# Swapping residues in a nanobody against an ABM domain-containing protein

The target is an ABM domain-containing protein: MIHVIATIELHAGQRDAFLGEFRKIVAPVLAEPGCLEYGPTLDTVTDIGAQLPARADVVTIVEKWESVEHLKQHLVAPHMEAYRPKVKDMVVKTTLVILDPA

The starting nanobody, numbered sequentially rather than by an antibody scheme: QVQLVESGGGLVQAGGSLRLSCAVSGRTLSIQLSGWFRQAPGKEREFVAGINSSGSKTYVADSAKGRFTISRDNAKNSVYLQMDSLKPEDTALYYCAADQWGLLFVAEKEKYWDYWGQGTQVTVSS

Co-folded model of the target and the binder:
């Protein structure tokens, strides 16, 4: 089991359009072999002092997969291939962190 | 967008060397993977080499292993293909390509590359 945190930085004003496209793939991704968790999140504002400032143009995808091999099959799944052209001009940068439980 | 401009092509004798350069401009922070493809006359475009944005991971096609080296200089936003021990079979139009998704494990499939240059001709004479 692995955790995946995808940080997606978006062009200003593009977050709602991005989420509209992203939500279309959530159900297909959750149906993939080895998908344990998959969903978009937004920074929430709190009074917890350790929290970094909330980022208005960032969507964080929180994921859990059975293995790196399942993650690789996900990255080339047909619905992912269809999704990327629709969002490529909205995205400034994607950073992926892939983690083992400690 | 992203613009890719290749240079360094030309005519070289078999056994010679060339260094191709790809100048990358525009939204360069969005690029996760850079690479080279080539297309010989009458053939499909084929992958040559790829490199991730940090330069820490590279992949070279079997036909080019031991002869071609991909590298990058992030200060100059440039990607290079050093081609040594050139053969007439290396004659092709060489394309720089870039990808914003970083899928190095499927880099040989051109459908995963978002941006393409116009190409630079390499001709290897016997």
């Amino acid at each position: 089991m692995i955790h995946v945190i995808a940080t997606i930085e978006l062009h200003a004003g593009q977050r709602d359009a991005f989420l509209g496209e992203f939500r279309k793939i959530v159900a297909p991704v959750l149906a993939e072999p080895g998908c344990l968790e998959y969903g978009p999140t937004l920074d929430t504002v709190t009074d917890i002092g350790a929290q970094l400032p909330a980022r208005a143009d960032v969507v964080t995808i929180v994921e859990k997969w059975e293995s790196v091999e399942h993650l690789k099959q996900h990255l080339v799944a047909p619905h992912m291939e269809a999704y990327r052209p629709k969002v490529k001009d909205m995205v400034v940068k994607t950073t992926l962190v892939i983690l083992d439980p400690a | 967008q992203v613009q890719l401009v290749e240079s360094g092509g030309g005519l070289v004798q078999a056994g010679g060397s060339l260094r191709l350069s790809c100048a990358v401009s525009g939204r360069t922070l969005s690029i996760q993977l850079s690479g080279w493809f080539r297309q010989a006359p009458g053939k499909e475009r084929e992958f040559v080499a790829g490199i991730n944005s940090s330069g820490s991971k590279t992949y070279v096609a079997d036909s080019a292993k031991g002869r071609f080296t991909i590298s990058r200089d992030n200060a100059k936003n440039s990607v290079y293909l050093q081609m040594d021990s050139l053969k007439p079979e290396d004659t092709a139009l060489y394309y720089c390509a870039a990808d914003q998704w970083g899928l190095l494990f499927v880099a040989e499939k051109e459908k995963y590359w978002d941006y393409w240059g116009q190409g630079t001709q390499v001709t290897v004479s016997s």

Every structure, gain, loss and tie described here is computed rather than measured.

## Aspartate 114 to glutamine

What happens when the binder's CDR3 swaps aspartate 114 to glutamine? The predicted effect is positive, and this becomes the running best. Both side chains only graze target Lys88, so the contacts do not explain the gain.

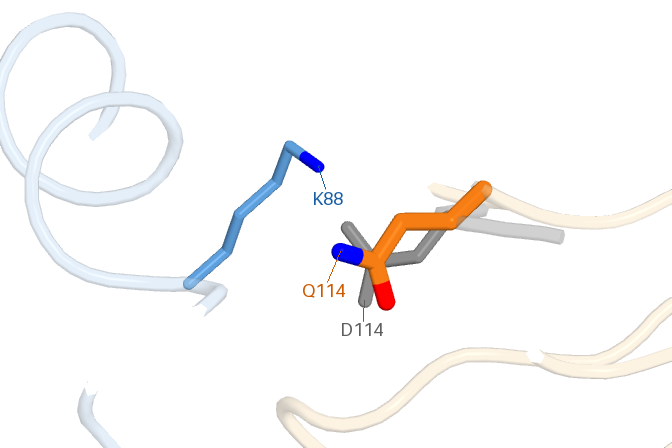
Aspartate 114 to glutamine by target Lys88, with the old side chain gray, the new one orange and the target blue. Here and below, any dashes link polar atoms that lie close in one sampled model; the description keeps to bonds found in a majority of the models.

## Phenylalanine 105 to aspartate

How does phenylalanine 105 to aspartate fare in CDR3? It comes out far behind in the prediction. Phe105 rests against the target's helical Lys72, Leu75 and Val76, whereas the variant cannot be placed reliably. A short, charged group probably suits this largely greasy patch poorly.

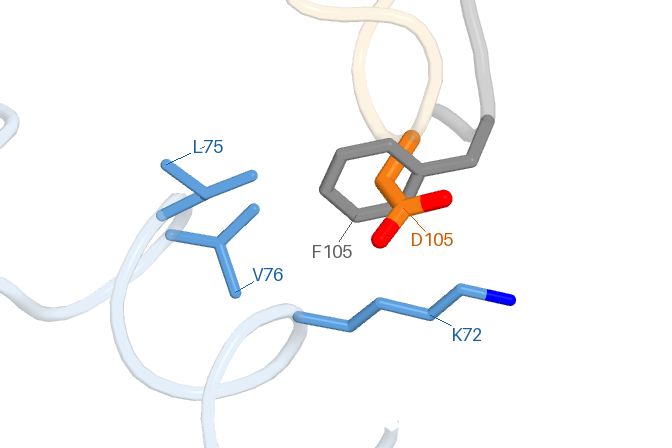
Phenylalanine 105 to aspartate, with target Lys72, Leu75 and Val76.

## Tryptophan 101 to glutamine

What about tryptophan 101 to glutamine, also in CDR3? The variant is predicted to bind far worse. Trp101 lies against target Arg84, Val87, Lys88 and Val91; with glutamine, the binding position is uncertain. A flexible amide presumably cannot replace that broad ring surface.

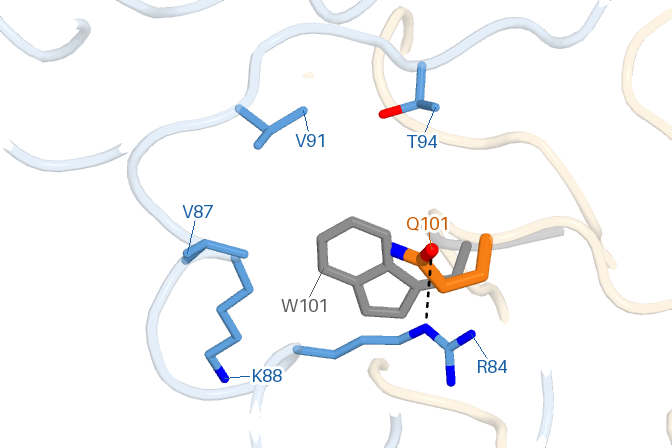
Tryptophan 101 to glutamine, with target Arg84, Val87, Lys88 and Val91.

## Arginine 27 to glutamine, phenylalanine 105 to valine

What follows from pairing arginine 27 to glutamine in CDR1 with phenylalanine 105 to valine? The predicted effect is strongly negative. In the running best, Arg27 hydrogen-bonds to target His11 and Phe105 covers its helical patch, but the variant has no dependable placement. Valine may be too small, though this round cannot separate the swaps.

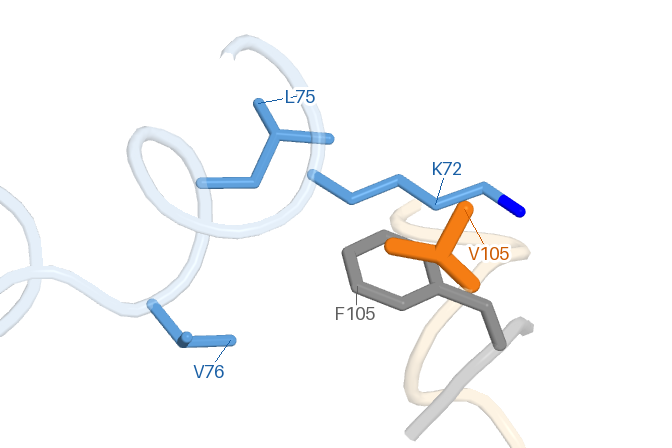
Phenylalanine 105 to valine, with target Lys72, Leu75 and Val76.

## Glutamine 32 to asparagine, serine 54 to aspartate

How do glutamine 32 to asparagine in CDR1 and serine 54 to aspartate in CDR2 fare together? They come out ahead in the prediction, and both are kept. Asn32 preserves the hydrogen bond to the backbone of target Thr94, while position 54 has no lasting contact either way. Binder Ser30 gains a backbone-to-backbone hydrogen bond with target Val92. The shorter amide may draw CDR1 toward that strand, but neither swap is tested alone.

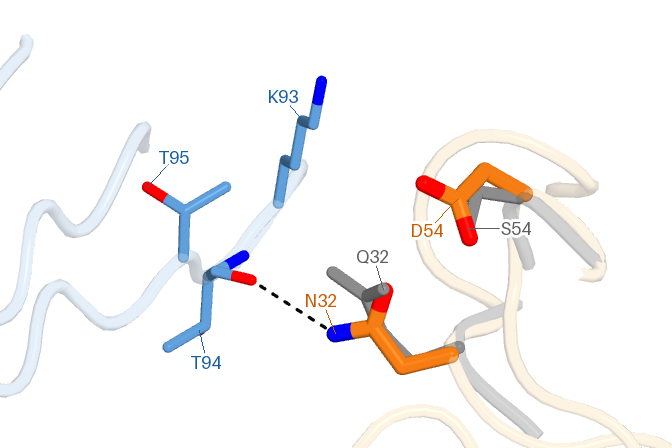
Glutamine 32 to asparagine and serine 54 to aspartate, with target Lys93, Thr94 and Thr95.

## Phenylalanine 105 to tryptophan

What does phenylalanine 105 to tryptophan do? The design is predicted to bind worse. Trp105 still meets target Lys72, Leu75 and Val76, but binder Trp101 loses contact with target Val87. The extra bulk may nudge the loop out of position.

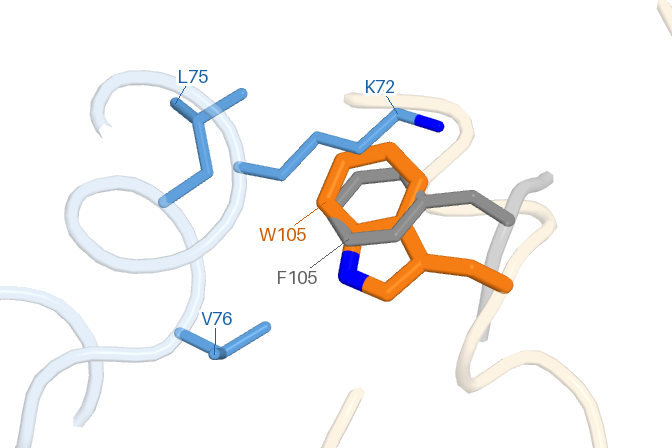
Phenylalanine 105 to tryptophan, with target Lys72, Leu75 and Val76.

## Leucine 103 to glycine

Where does leucine 103 to glycine, in CDR3, leave the design? Far behind in the prediction. Leu103 nestles against target Leu75, and the glycine variant yields no trustworthy complex. Lost hydrophobic contact and a floppier loop are both plausible causes.

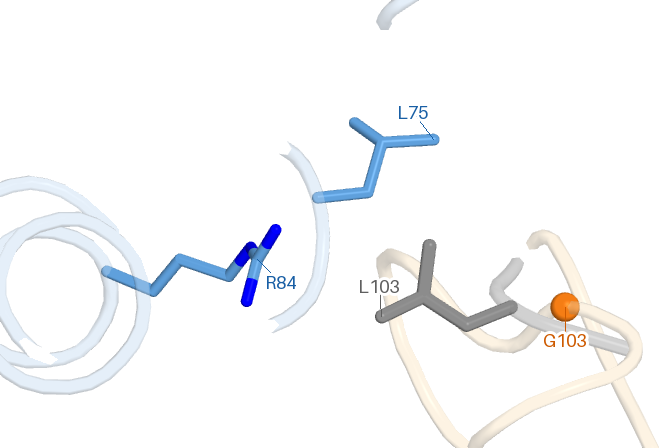
Leucine 103 to glycine, laid onto the earlier design's pose, with target Leu75 and Arg84.

## Arginine 27 to tyrosine, leucine 29 to methionine

What if CDR1 swaps arginine 27 to tyrosine and leucine 29 to methionine? The predicted effect is negative. Tyr27 touches target His11 and Val92 but lacks arginine's hydrogen bond to His11. Met29, like leucine, only brushes target Val92 and Lys93. The missing bond may matter, although either swap could be responsible.

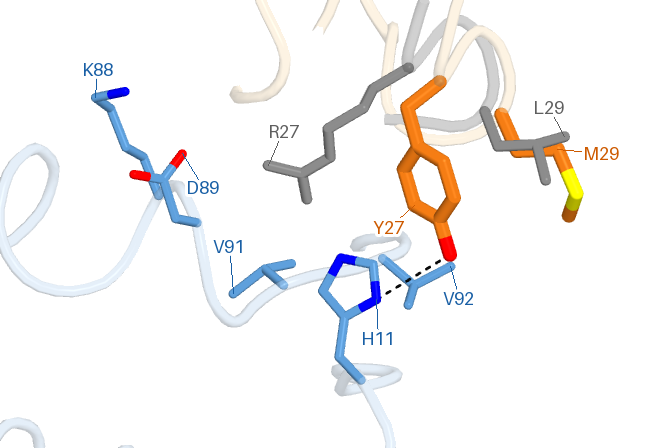
Arginine 27 to tyrosine and leucine 29 to methionine, with target residues including His11 and Val92.

## Tryptophan 101 to leucine, tyrosine 112 to asparagine

How does CDR3 take tryptophan 101 to leucine with tyrosine 112 to asparagine? Predicted binding is far worse, with no reliable placement. Trp101's broad surface goes, as does Tyr112, which leans on target Val76 and Glu81 and hydrogen-bonds to the latter. Smaller residues probably cover these patches poorly, but their shares of the loss are unknown.

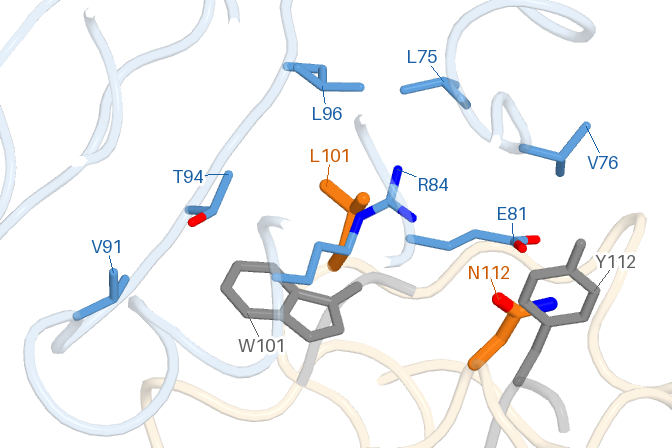
Tryptophan 101 to leucine and tyrosine 112 to asparagine, with target residues including Val76, Glu81, Arg84 and Val91.

## Serine 30 to arginine

What comes of serine 30 to arginine in CDR1? The predicted effect is about neutral, so serine stays. Arg30 retains the backbone bond to target Val92 and adds contact with target Lys93, while binder Leu29 settles against Val92. Repulsion between the positive charges of Arg30 and Lys93 may cancel these gains.

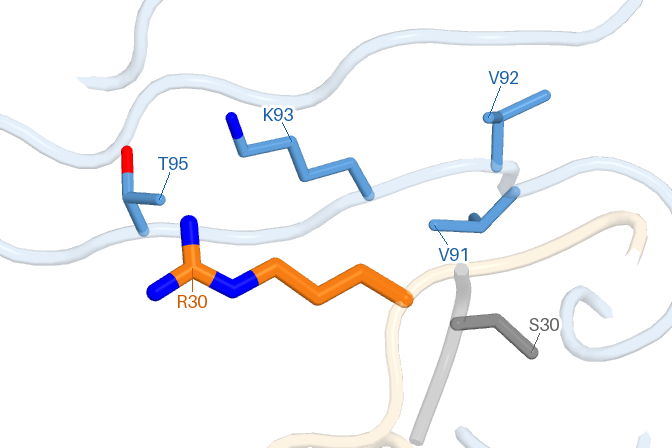
Serine 30 to arginine, with target Val91, Val92, Lys93 and Thr95.

## Serine 30 to alanine, asparagine 32 to arginine

And serine 30 to alanine with asparagine 32 to arginine? This pair comes out behind in the prediction. Arg32 still hydrogen-bonds to the backbone of target Thr94, but Ala30 loses the backbone bond to target Val92 and merely skims it. Since alanine has the same backbone groups, a loop shift caused by either swap seems likely.

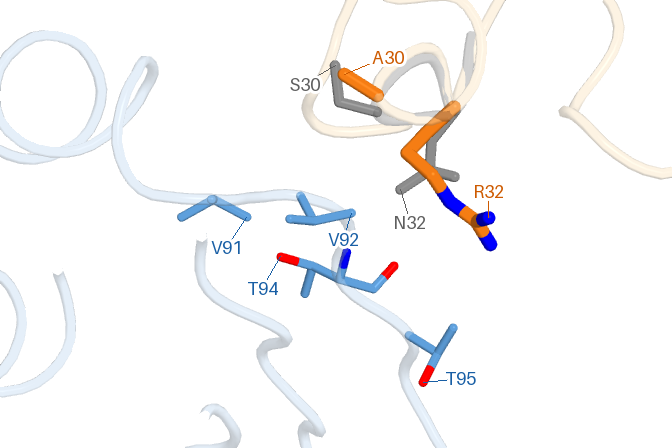
Serine 30 to alanine and asparagine 32 to arginine, with target Val91, Val92, Thr94 and Thr95.

## Tryptophan 101 to aspartate

How does tryptophan 101 to aspartate compare with the running best? It is predicted to bind far worse. Asp101 forms a salt bridge with target Arg84 in place of tryptophan's broad packing. Binder Gln100 stops resting against target Lys88 but gains a hydrogen bond to Val91's backbone, and binder Ser30 reaches target Lys93. These additions apparently cannot repay the lost ring surface.

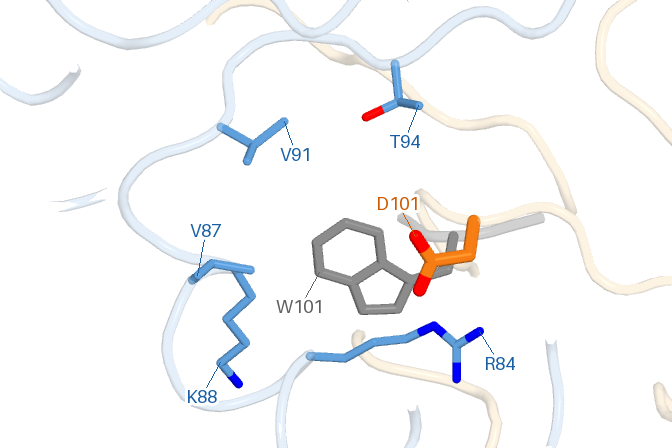
Tryptophan 101 to aspartate, with target Arg84, Val87, Lys88 and Val91.

## Serine 30 to threonine, glutamate 110 to isoleucine

What results from serine 30 to threonine plus glutamate 110 to isoleucine in CDR3? The predicted effect is positive, and both join the running best. Thr30 keeps the backbone bond to target Val92 and adds contact with target Lys93, while binder Leu29 closes against Val92. These are the contacts arginine gains, without its charge, which may explain the benefit. Position 110 makes no persistent contact before or after, yet its contribution cannot be excluded.

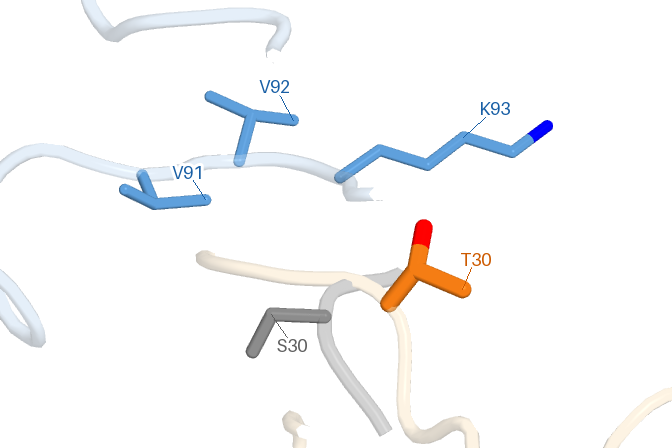
Serine 30 to threonine, with target Val91, Val92 and Lys93.

## Glutamate 108 to tyrosine

What does glutamate 108 to tyrosine do in CDR3? It comes out roughly level in the prediction and is not kept. Neither residue engages the target consistently, which probably explains the tie.

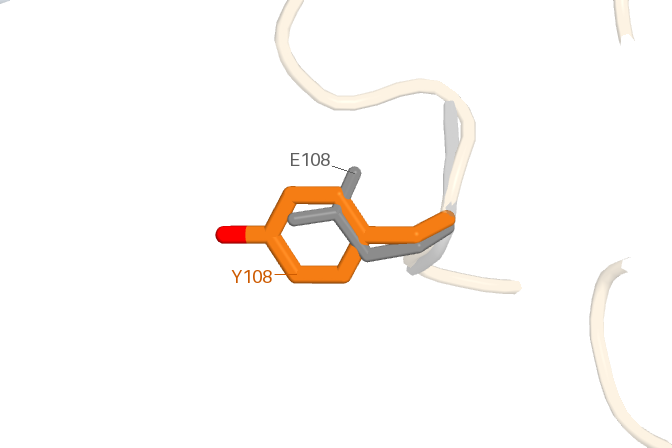
Glutamate 108 to tyrosine, with no target residue close enough to draw.

## Tryptophan 101 to phenylalanine, tyrosine 112 to glutamate

How does tryptophan 101 to phenylalanine fare alongside tyrosine 112 to glutamate? The pair falls far behind in the prediction, with no convincing binding arrangement. Phenylalanine offers less surface to the patch around target Val87, and Glu112 could repel target Glu81, tyrosine's hydrogen-bond partner. This round does not show whether phenylalanine alone would be tolerated.

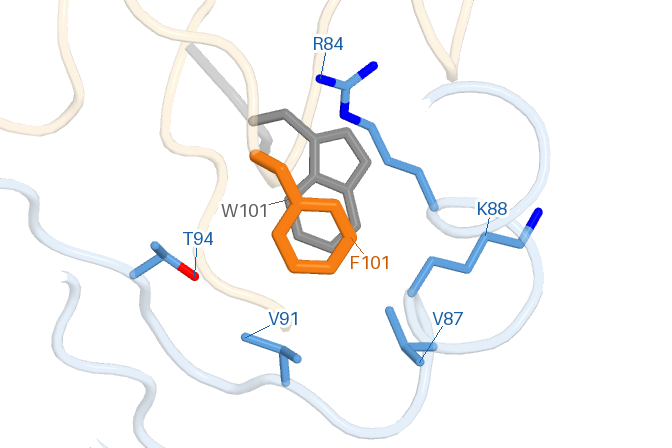
Tryptophan 101 to phenylalanine, with target Arg84, Val87, Lys88 and Val91.

## Phenylalanine 105 to proline, lysine 111 to glutamine

What if CDR3 swaps phenylalanine 105 to proline and lysine 111 to glutamine? The predicted effect is strongly negative. Phe105's helical contacts and Lys111's salt bridge with target Glu81 vanish, and neither replacement holds on to the target. Binder Leu103 gains contact with target Arg84, apparently too little compensation. Proline may also distort the loop, though the swaps are not separated.

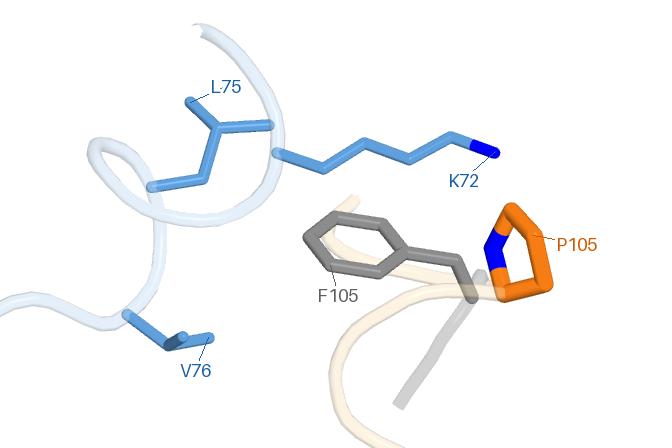
Phenylalanine 105 to proline, with target Lys72, Leu75 and Val76.

## The resulting design

The overall best carries serine 30 to threonine, glutamine 32 to asparagine, serine 54 to aspartate, glutamate 110 to isoleucine and aspartate 114 to glutamine. It is predicted to bind far better than the start, with a confidently modelled interface.

Its sequence: QVQLVESGGGLVQAGGSLRLSCAVSGRTLTINLSGWFRQAPGKEREFVAGINSDGSKTYVADSAKGRFTISRDNAKNSVYLQMDSLKPEDTALYYCAADQWGLLFVAEKIKYWQYWGQGTQVTVSS

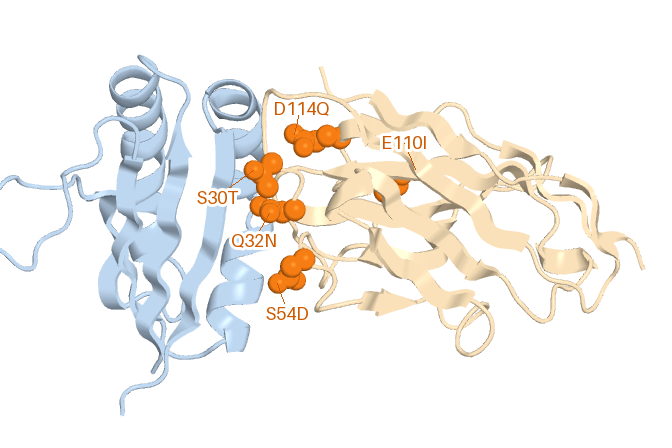
The whole complex, with the target pale blue, the binder pale orange and side chains that differ from the start as orange spheres.

## What this target wants

The predictions favor a hydrophobic CDR3 against the target's helices: a broad tryptophan at binder position 101, leucine at 103 and phenylalanine at 105, where even a larger ring falls behind. Binder Val106 and Tyr112 cover target Val76, while Tyr112's hydroxyl and Lys111's positive charge suit target Glu81, although none of these three is tested alone.

Along the target's strand, the predictions favor compact polar residues in CDR1, with Thr30 and Asn32 bonding to the backbone of target Val92 and Thr94. They also prefer glutamine to aspartate at binder position 114, for unclear reasons. They disfavor shrinking the hydrophobic anchors or replacing them with charges, even when a salt bridge forms in return.